Substitutions in a nanobody against a Streptomyces STAS domain

The starting design is a nanobody of 119 residues, numbered sequentially rather than by an antibody scheme: QVKLEESGGGLVQAGRSLRLSCAASEHAFNADVMGWFRQAPGKERESVAVIFTSVGVTSYADSVKGRFTISRDNAKKTLYLQMNSLKPEDTAVYYCAADSGYPGSPPSWGQGTQVTVSS

Its target comes from a STAS domain-containing protein of Streptomyces: MEWEFGITVRRYGPAVHVTLAGELDLDSRSALDDLHAACGEGIDVLLCDMCHLTFMDVTGLHRLIDLARSADERGITFFAYN

In silico complex, binder last:
Amino acid sequence: MEWEFGITVRRYGPAVHVTLAGELDLDSRSALDDLHAACGEGIDVLLCDMCHLTFMDVTGLHRLIDLARSADERGITFFAYN
Amino acid sequence: QVKLEESGGGLVQAGRSLRLSCAASEHAFNADVMGWFRQAPGKERESVAVIFTSVGVTSYADSVKGRFTISRDNAKKTLYLQMNSLKPEDTAVYYCAADSGYPGSPPSWGQGTQVTVSS
């Protein structure tokens, strides 16, 4: 029984709320690729909630930084918290 | 036990105001996201206004920006929706919701309150 990396994506009008759970590392790094697709037309803010994240290494951090950079290029305000 | 209970709906003339209330249990009130959703007959439920509780960020559907305001009273564990300048297209059942945001955890919903706006 192992905790696996999980992502929940919820759209609330112009806001996208993403919850990360488990371990964000080399093995789970591709799971964030789907978040770029979730940031479609009409999104003003992307909230990345890490309250359930149990571990994150340098690879995971780089993926979050890439997501933040991509959001900024699209004019989307990015929050990462908890 | 009731986790979320909406009140304050009713029939109102266009241009008038209503305030919806949602009494929440302590557990529901401590959710990561709380918000108001609405569903008009024959339409899908849509987000109206949400608050992301730990950062205090609010977000509104474009159709209600500038007219509706979401707020919370921590002492009363109550979520509010102030609805000003109501229009007939605001007619819907309004639902209070609370979402922990954790994968596999569904949101909690109230039973809904009807808002009907006459022209």
């Amino acid at each position: 029984m192992e905790w696996e990396f999980g992502i929940t994506v919820r759209r609330y009008g112009p806001a996208v709320h993403v919850t990360l759970a488990g371990e964000l590392d080399l093995d789970s790094r591709s799971a964030l690729d789907d978040l770029h697709a979730a940031c479609g037309e009409g999104i003003d803010v992307l909230l990345c909630d890490m309250c359930h994240l149990t571990f994150m290494d340098v690879t995971g951090l780089h993926r979050l930084i890439d997501l933040a950079r991509s959001a900024d290029e699209r004019g989307i305000t990015f929050f990462a918290y908890n | 036990q009731v986790k979320l209970e909406e009140s304050g709906g009713g029939l109102v003339q266009a241009g008038r105001s209503l305030r919806l209330s949602c009494a929440a249990s302590e557990h529901a009130f401590n959710a990561d996201v709380m918000g108001w959703f609405r569903q008009a007959p024959g339409k899908e439920r849509e987000s109206v206004a949400v608050i992301f509780t730990s950062v205090g960020v609010t977000s509104y559907a474009d159709s209600v920006k500038g007219r509706f305001t979401i707020s919370r009273d921590n002492a009363k564990k109550t979520l509010y929706l102030q609805m000003n300048s109501l229009k007939p297209e605001d007619t819907a059942v309004y639902y209070c919701a609370a979402d922990s945001g954790y994968p596999g955890s569904p949101p909690s919903w109230g039973q809904g309150t009807q808002v009907t706006v006459s022209s």

The nanobody gathers V33, F37, S47, V50 and F52 around target Y12, a strand residue. In CDR2, V55 and V57 cover target L47, F79 and Y81, while CDR3 reaches target T19, A21 and H52. Salt bridges join binder D99 to target R10 and binder K65 to target D44.

All structures and outcomes here are computed, and none has been confirmed by experiment. Each step alters the template, meaning the best design so far.

Put simply, V50I is predicted to make the binder stick less tightly. In CDR2, V50 rests against target Y12. Isoleucine adds only one carbon, yet the variant cannot be placed reliably, which suggests little spare room beside the ring.

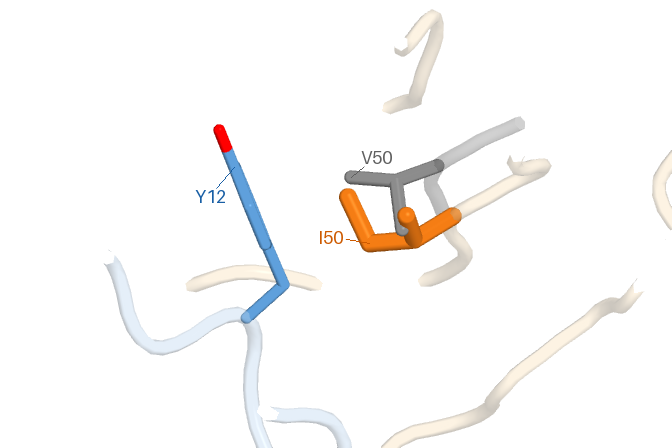
V50I beside target Y12, with the old side chain gray, the new one orange and target residues blue. In every panel, a dashed line is a polar contact in that particular model; the text follows the consensus of the predictions, so the two can differ.

The predicted effect of F52Y is reduced target engagement. This CDR2 phenylalanine lies among target Y12, A15, H17 and L47. With tyrosine no dependable pose emerges, perhaps because the added hydroxyl is costly to bury there.

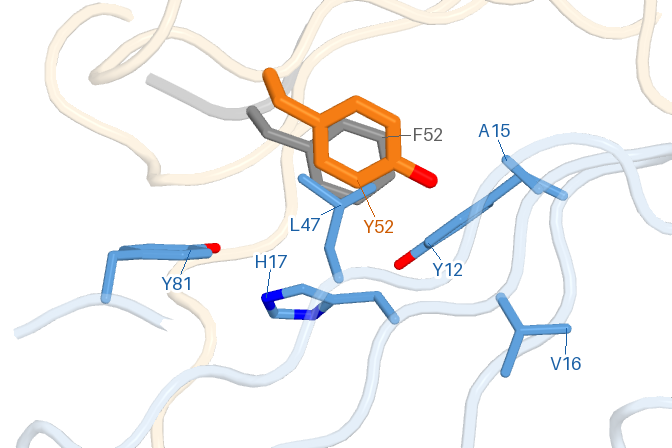
F52Y among target Y12, A15, H17, L47 and Y81.

Set against the template, the P103F variant is modelled as an equivalent binder. Proline in CDR3 touches target T19 and A21, whereas phenylalanine touches target A21 and H52. The trade appears even, and proline stays.

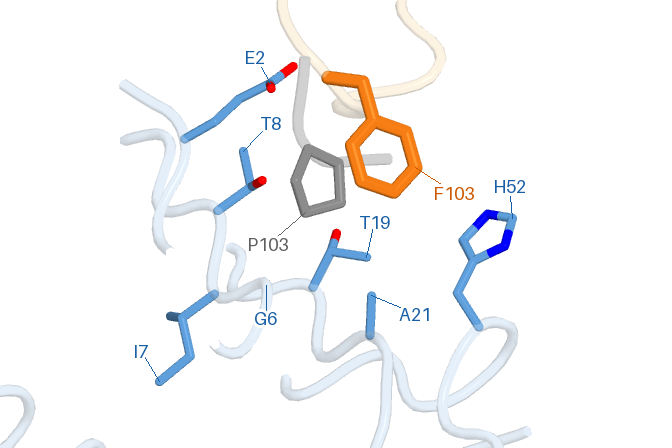
P103F with target residues including T19, A21 and H52.

Once F52W is in the sequence, affinity is expected to be lower. Tryptophan is still aromatic, but the variant finds no convincing pose. Its double ring may be too large for the space phenylalanine fills between target Y12 and L47.

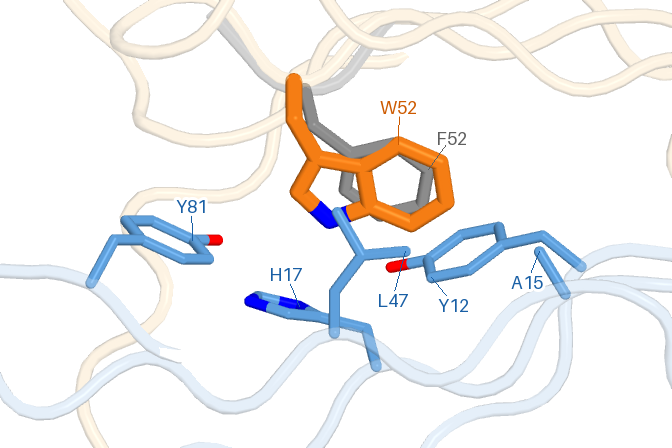
F52W among target Y12, A15, H17, L47 and Y81.

P103H seems to help predicted binding. Histidine gives up proline's contacts with target T19 and A21 and finds no lasting partner. Elsewhere, binder D99 settles against target Y12 and binder Y102 against target T19, while the binder's V33, F37 and G101 lose contacts. This mixed picture does not explain the gain. P103H joins the template.

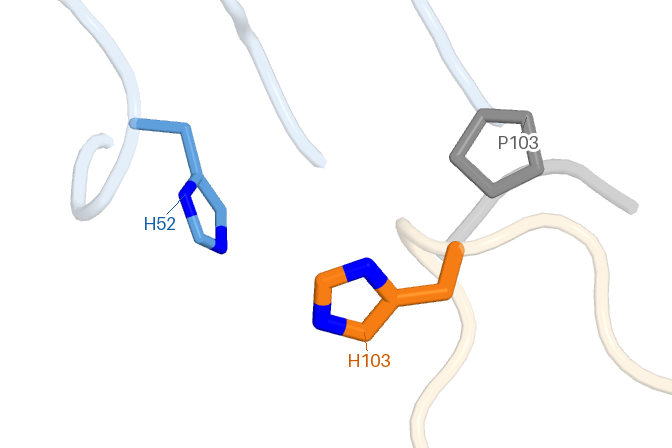
P103H near target H52, with the old binder laid onto the new pose.

With S105E, the binder is predicted to stick much as before. The CDR3 serine has a backbone hydrogen bond to target R10. Glutamate loses it and, despite its complementary charge, forms no stable pairing with that arginine. Serine stays.

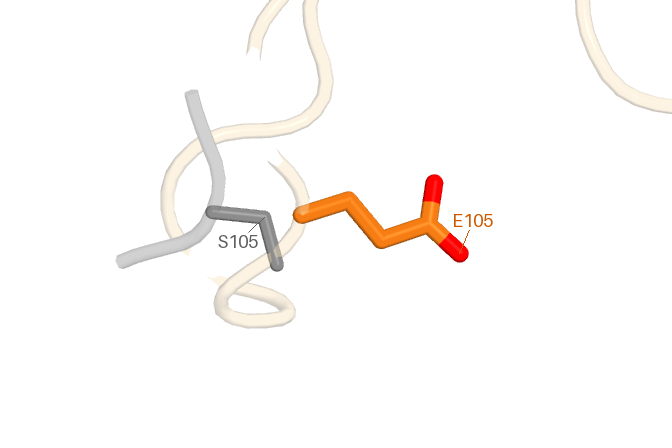
S105E, with no target residue close enough to be drawn.

G104Y reduces modelled engagement relative to the template. The CDR3 glycine only grazes target R10, and tyrosine makes no consistent contact. Binder H103 picks up target T8, but the packing recently gained by binder D99 and Y102 disappears, so the bulk probably rearranges the loop.

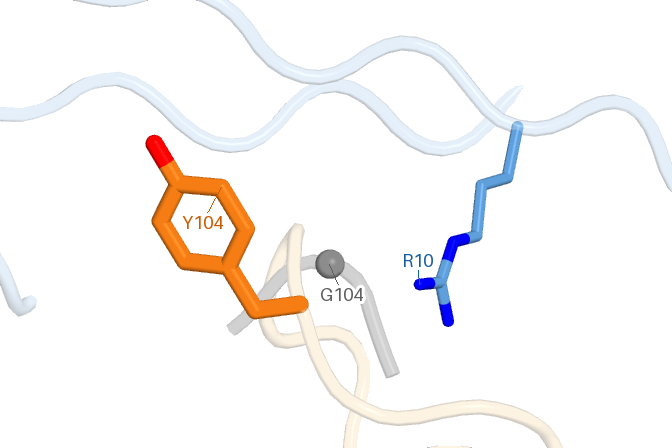
G104Y near target R10.

The F52N/S59R/G104L variant is a far weaker predicted binder than the template. It removes the aromatic ring beside target Y12, replaces a CDR2 serine that hydrogen bonds to target D44, and gives the CDR3 glycine a side chain. No trustworthy pose results, and the blame cannot be divided among the substitutions.

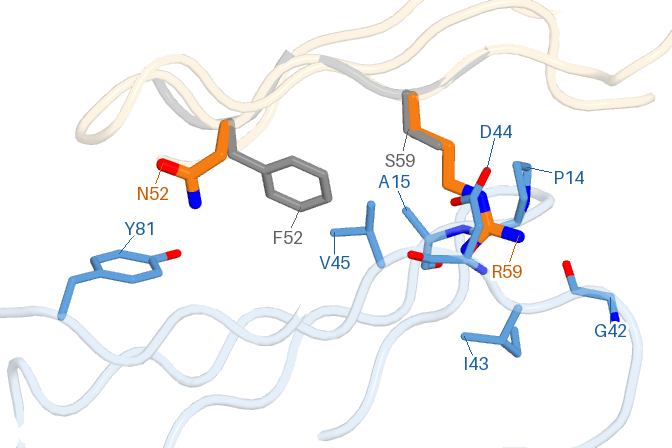
F52N and S59R near target A15, D44, V45 and Y81, with the variant laid onto the earlier design's pose.

Once P106F is in place, computed affinity is higher. The CDR3 proline has no regular partner, whereas phenylalanine reaches target Y12, and the pose shifts. Binder S59 now meets target V45, while the backbone of binder Y60 hydrogen bonds to target D44 and binder K65 presses against the same aspartate. In exchange, binder D99 loses its salt bridge, and binder Y102 leaves target T19 and H52. Aromatic packing and the new seating plausibly outweigh those losses. P106F is carried forward.

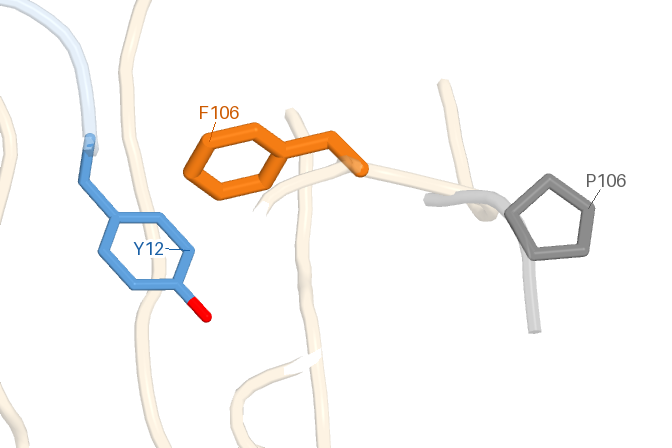
P106F beside target Y12, with the old binder laid onto the new pose.

Y102F looks neutral for predicted binding. Either ring at this CDR3 position lies against target Y12 and H17, with the backbone bonded to target R10, so the hydroxyl appears dispensable. Neighbouring binder H103 loses its own backbone bond to R10 at no evident cost. The template keeps tyrosine.

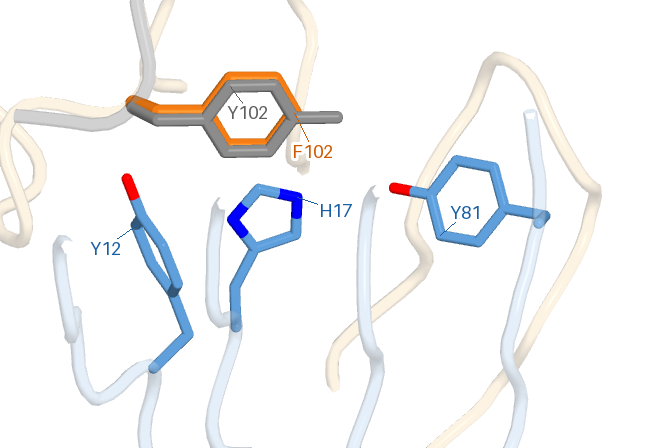
Y102F with target Y12, H17 and Y81.

In short, G104N is predicted to make the binder hold far less tightly. In the shifted pose, the glycine backbone hydrogen bonds to target Y12. Asparagine merely brushes target R10, binder H103 loses its backbone bond to Y12, and binder Y102 comes away from target Y12 and H17. The loop may need a conformation or a close approach that only glycine allows.

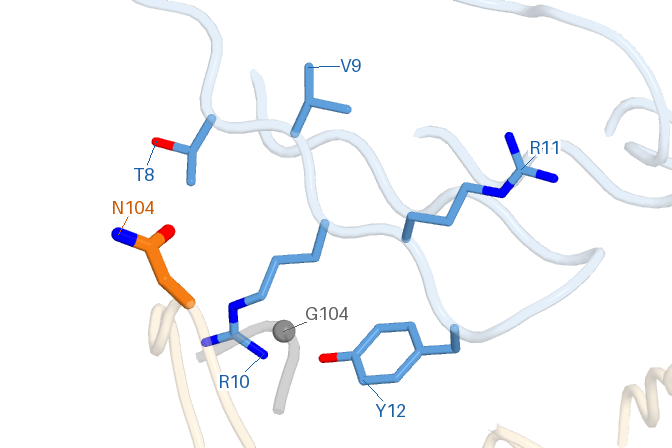
G104N alongside target T8 through Y12.

The computed effect of F52P is sharply reduced engagement. Proline removes the ring that spans target Y12, A15, H17 and L47, and it also constrains the backbone. Either change could explain why the complex no longer takes a well-defined shape.

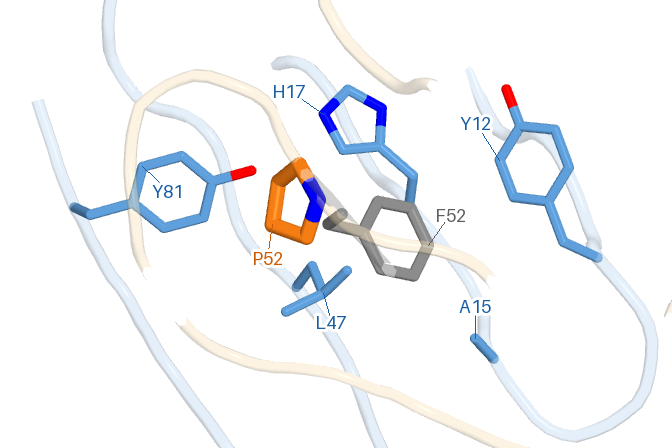
F52P among target Y12, A15, H17, L47 and Y81.

Compared with the template, the S59A variant is a stronger predicted binder. Serine hydrogen bonds to target D44 and the backbone of target P14. Alanine forfeits those bonds but nestles among target P14, A15, D44 and V45, and binder V50 gains contact with P14. A buried hydroxyl must repay the cost of shedding water, so this largely nonpolar niche may prefer a plain methyl group. S59A enters the template.

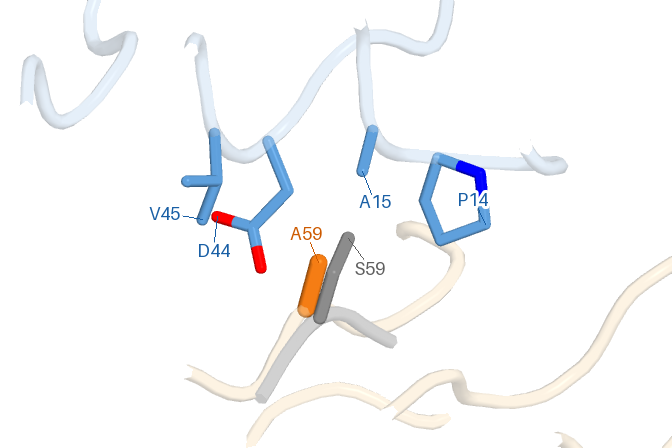
S59A among target P14, A15, D44 and V45.

With G104S in the sequence, expected affinity is far lower. The backbone hydrogen bond at this position moves from target Y12 to target R10. Even a small side chain apparently upsets how CDR3 lines up with the strand.

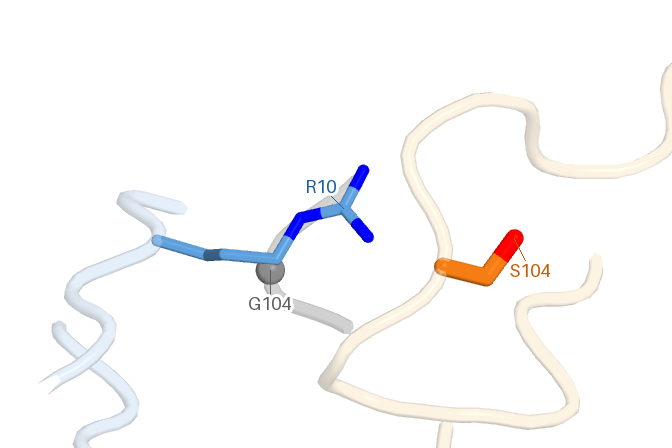
G104S near target R10, with the old binder laid onto the new pose.

Taken together, T58A/D99E/P107A seems to help modelled binding. In CDR2, position 58 skims target D44 and V45 both before and after. In CDR3, glutamate keeps aspartate's packing against target Y12 but loses its hydrogen bond, and position 107 remains without a persistent contact. The contacts offer no clear reason for the gain, and no single substitution can take the credit. All three are kept.

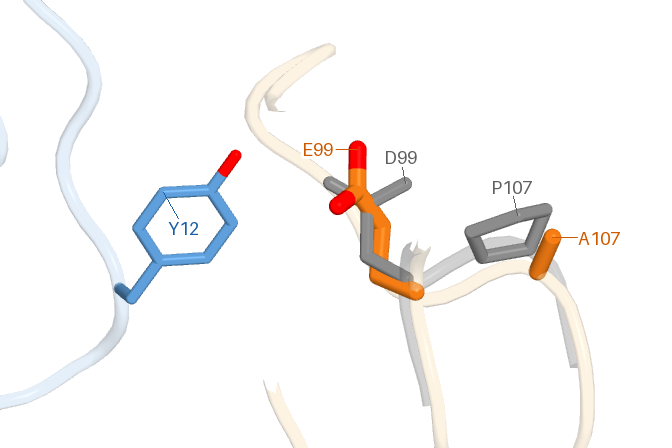
D99E and P107A with target Y12.

Simply put, G104F loosens the predicted grip. Glycine's backbone bond to target Y12 gives way to glancing contact with target V9, R10 and R11, again suggesting that a side chain here disturbs the loop.

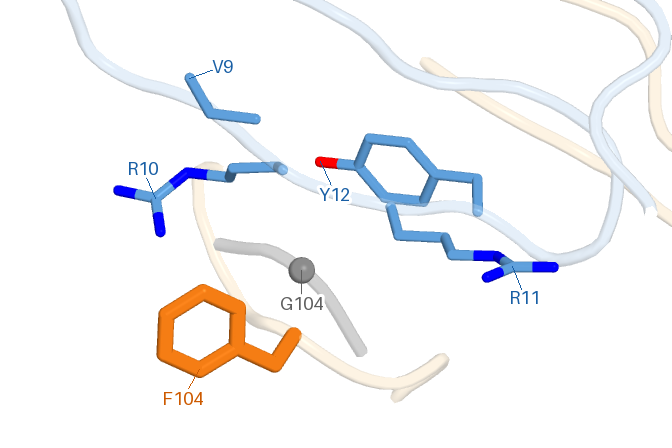
G104F alongside target V9, R10, R11 and Y12.

The best design overall carries T58A/S59A/D99E/P103H/P106F/P107A. Its interface is modelled with confidence, and it is predicted to bind far better than the start: QVKLEESGGGLVQAGRSLRLSCAASEHAFNADVMGWFRQAPGKERESVAVIFTSVGVAAYADSVKGRFTISRDNAKKTLYLQMNSLKPEDTAVYYCAAESGYHGSFASWGQGTQVTVSS

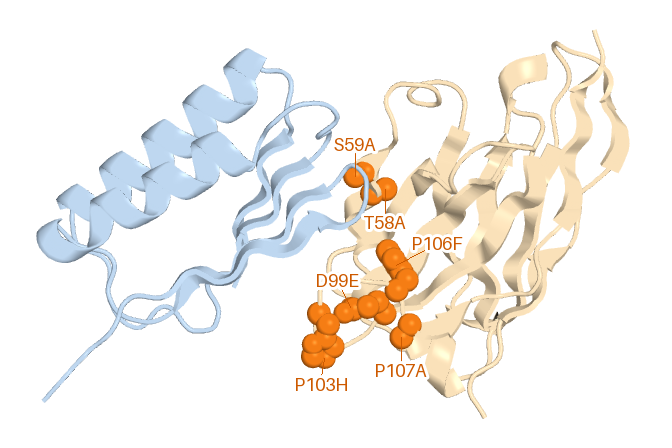
The final complex, with the target pale blue, the binder pale orange and side chains that differ from the start as orange spheres.

The predictions favor a binder that encloses target Y12, using aromatic rings at binder positions 52, 102 and 106, supported by V33 and E99. Position 52 does best with phenylalanine, since tyrosine, tryptophan and proline all fare worse. Position 102 accepts tyrosine or phenylalanine, and position 106 prefers phenylalanine to proline. The backbone of binder residues 102 to 104 hydrogen bonds to target R10 and Y12, with histidine favored over proline at 103 and glycine over every replacement tried at 104.

Beside this core, the predictions favor compact nonpolar side chains in CDR2: alanine at 59 against target P14, A15 and V45, and valine at 50, where isoleucine fares worse in the starting design. Binder V55 and V57 cover target L47, F79 and Y81, and binder Y60 and K65 hold target D44, although no step tests them. The changes to avoid are extra bulk at binder position 50, replacing the phenylalanine at 52 and adding a side chain at 104.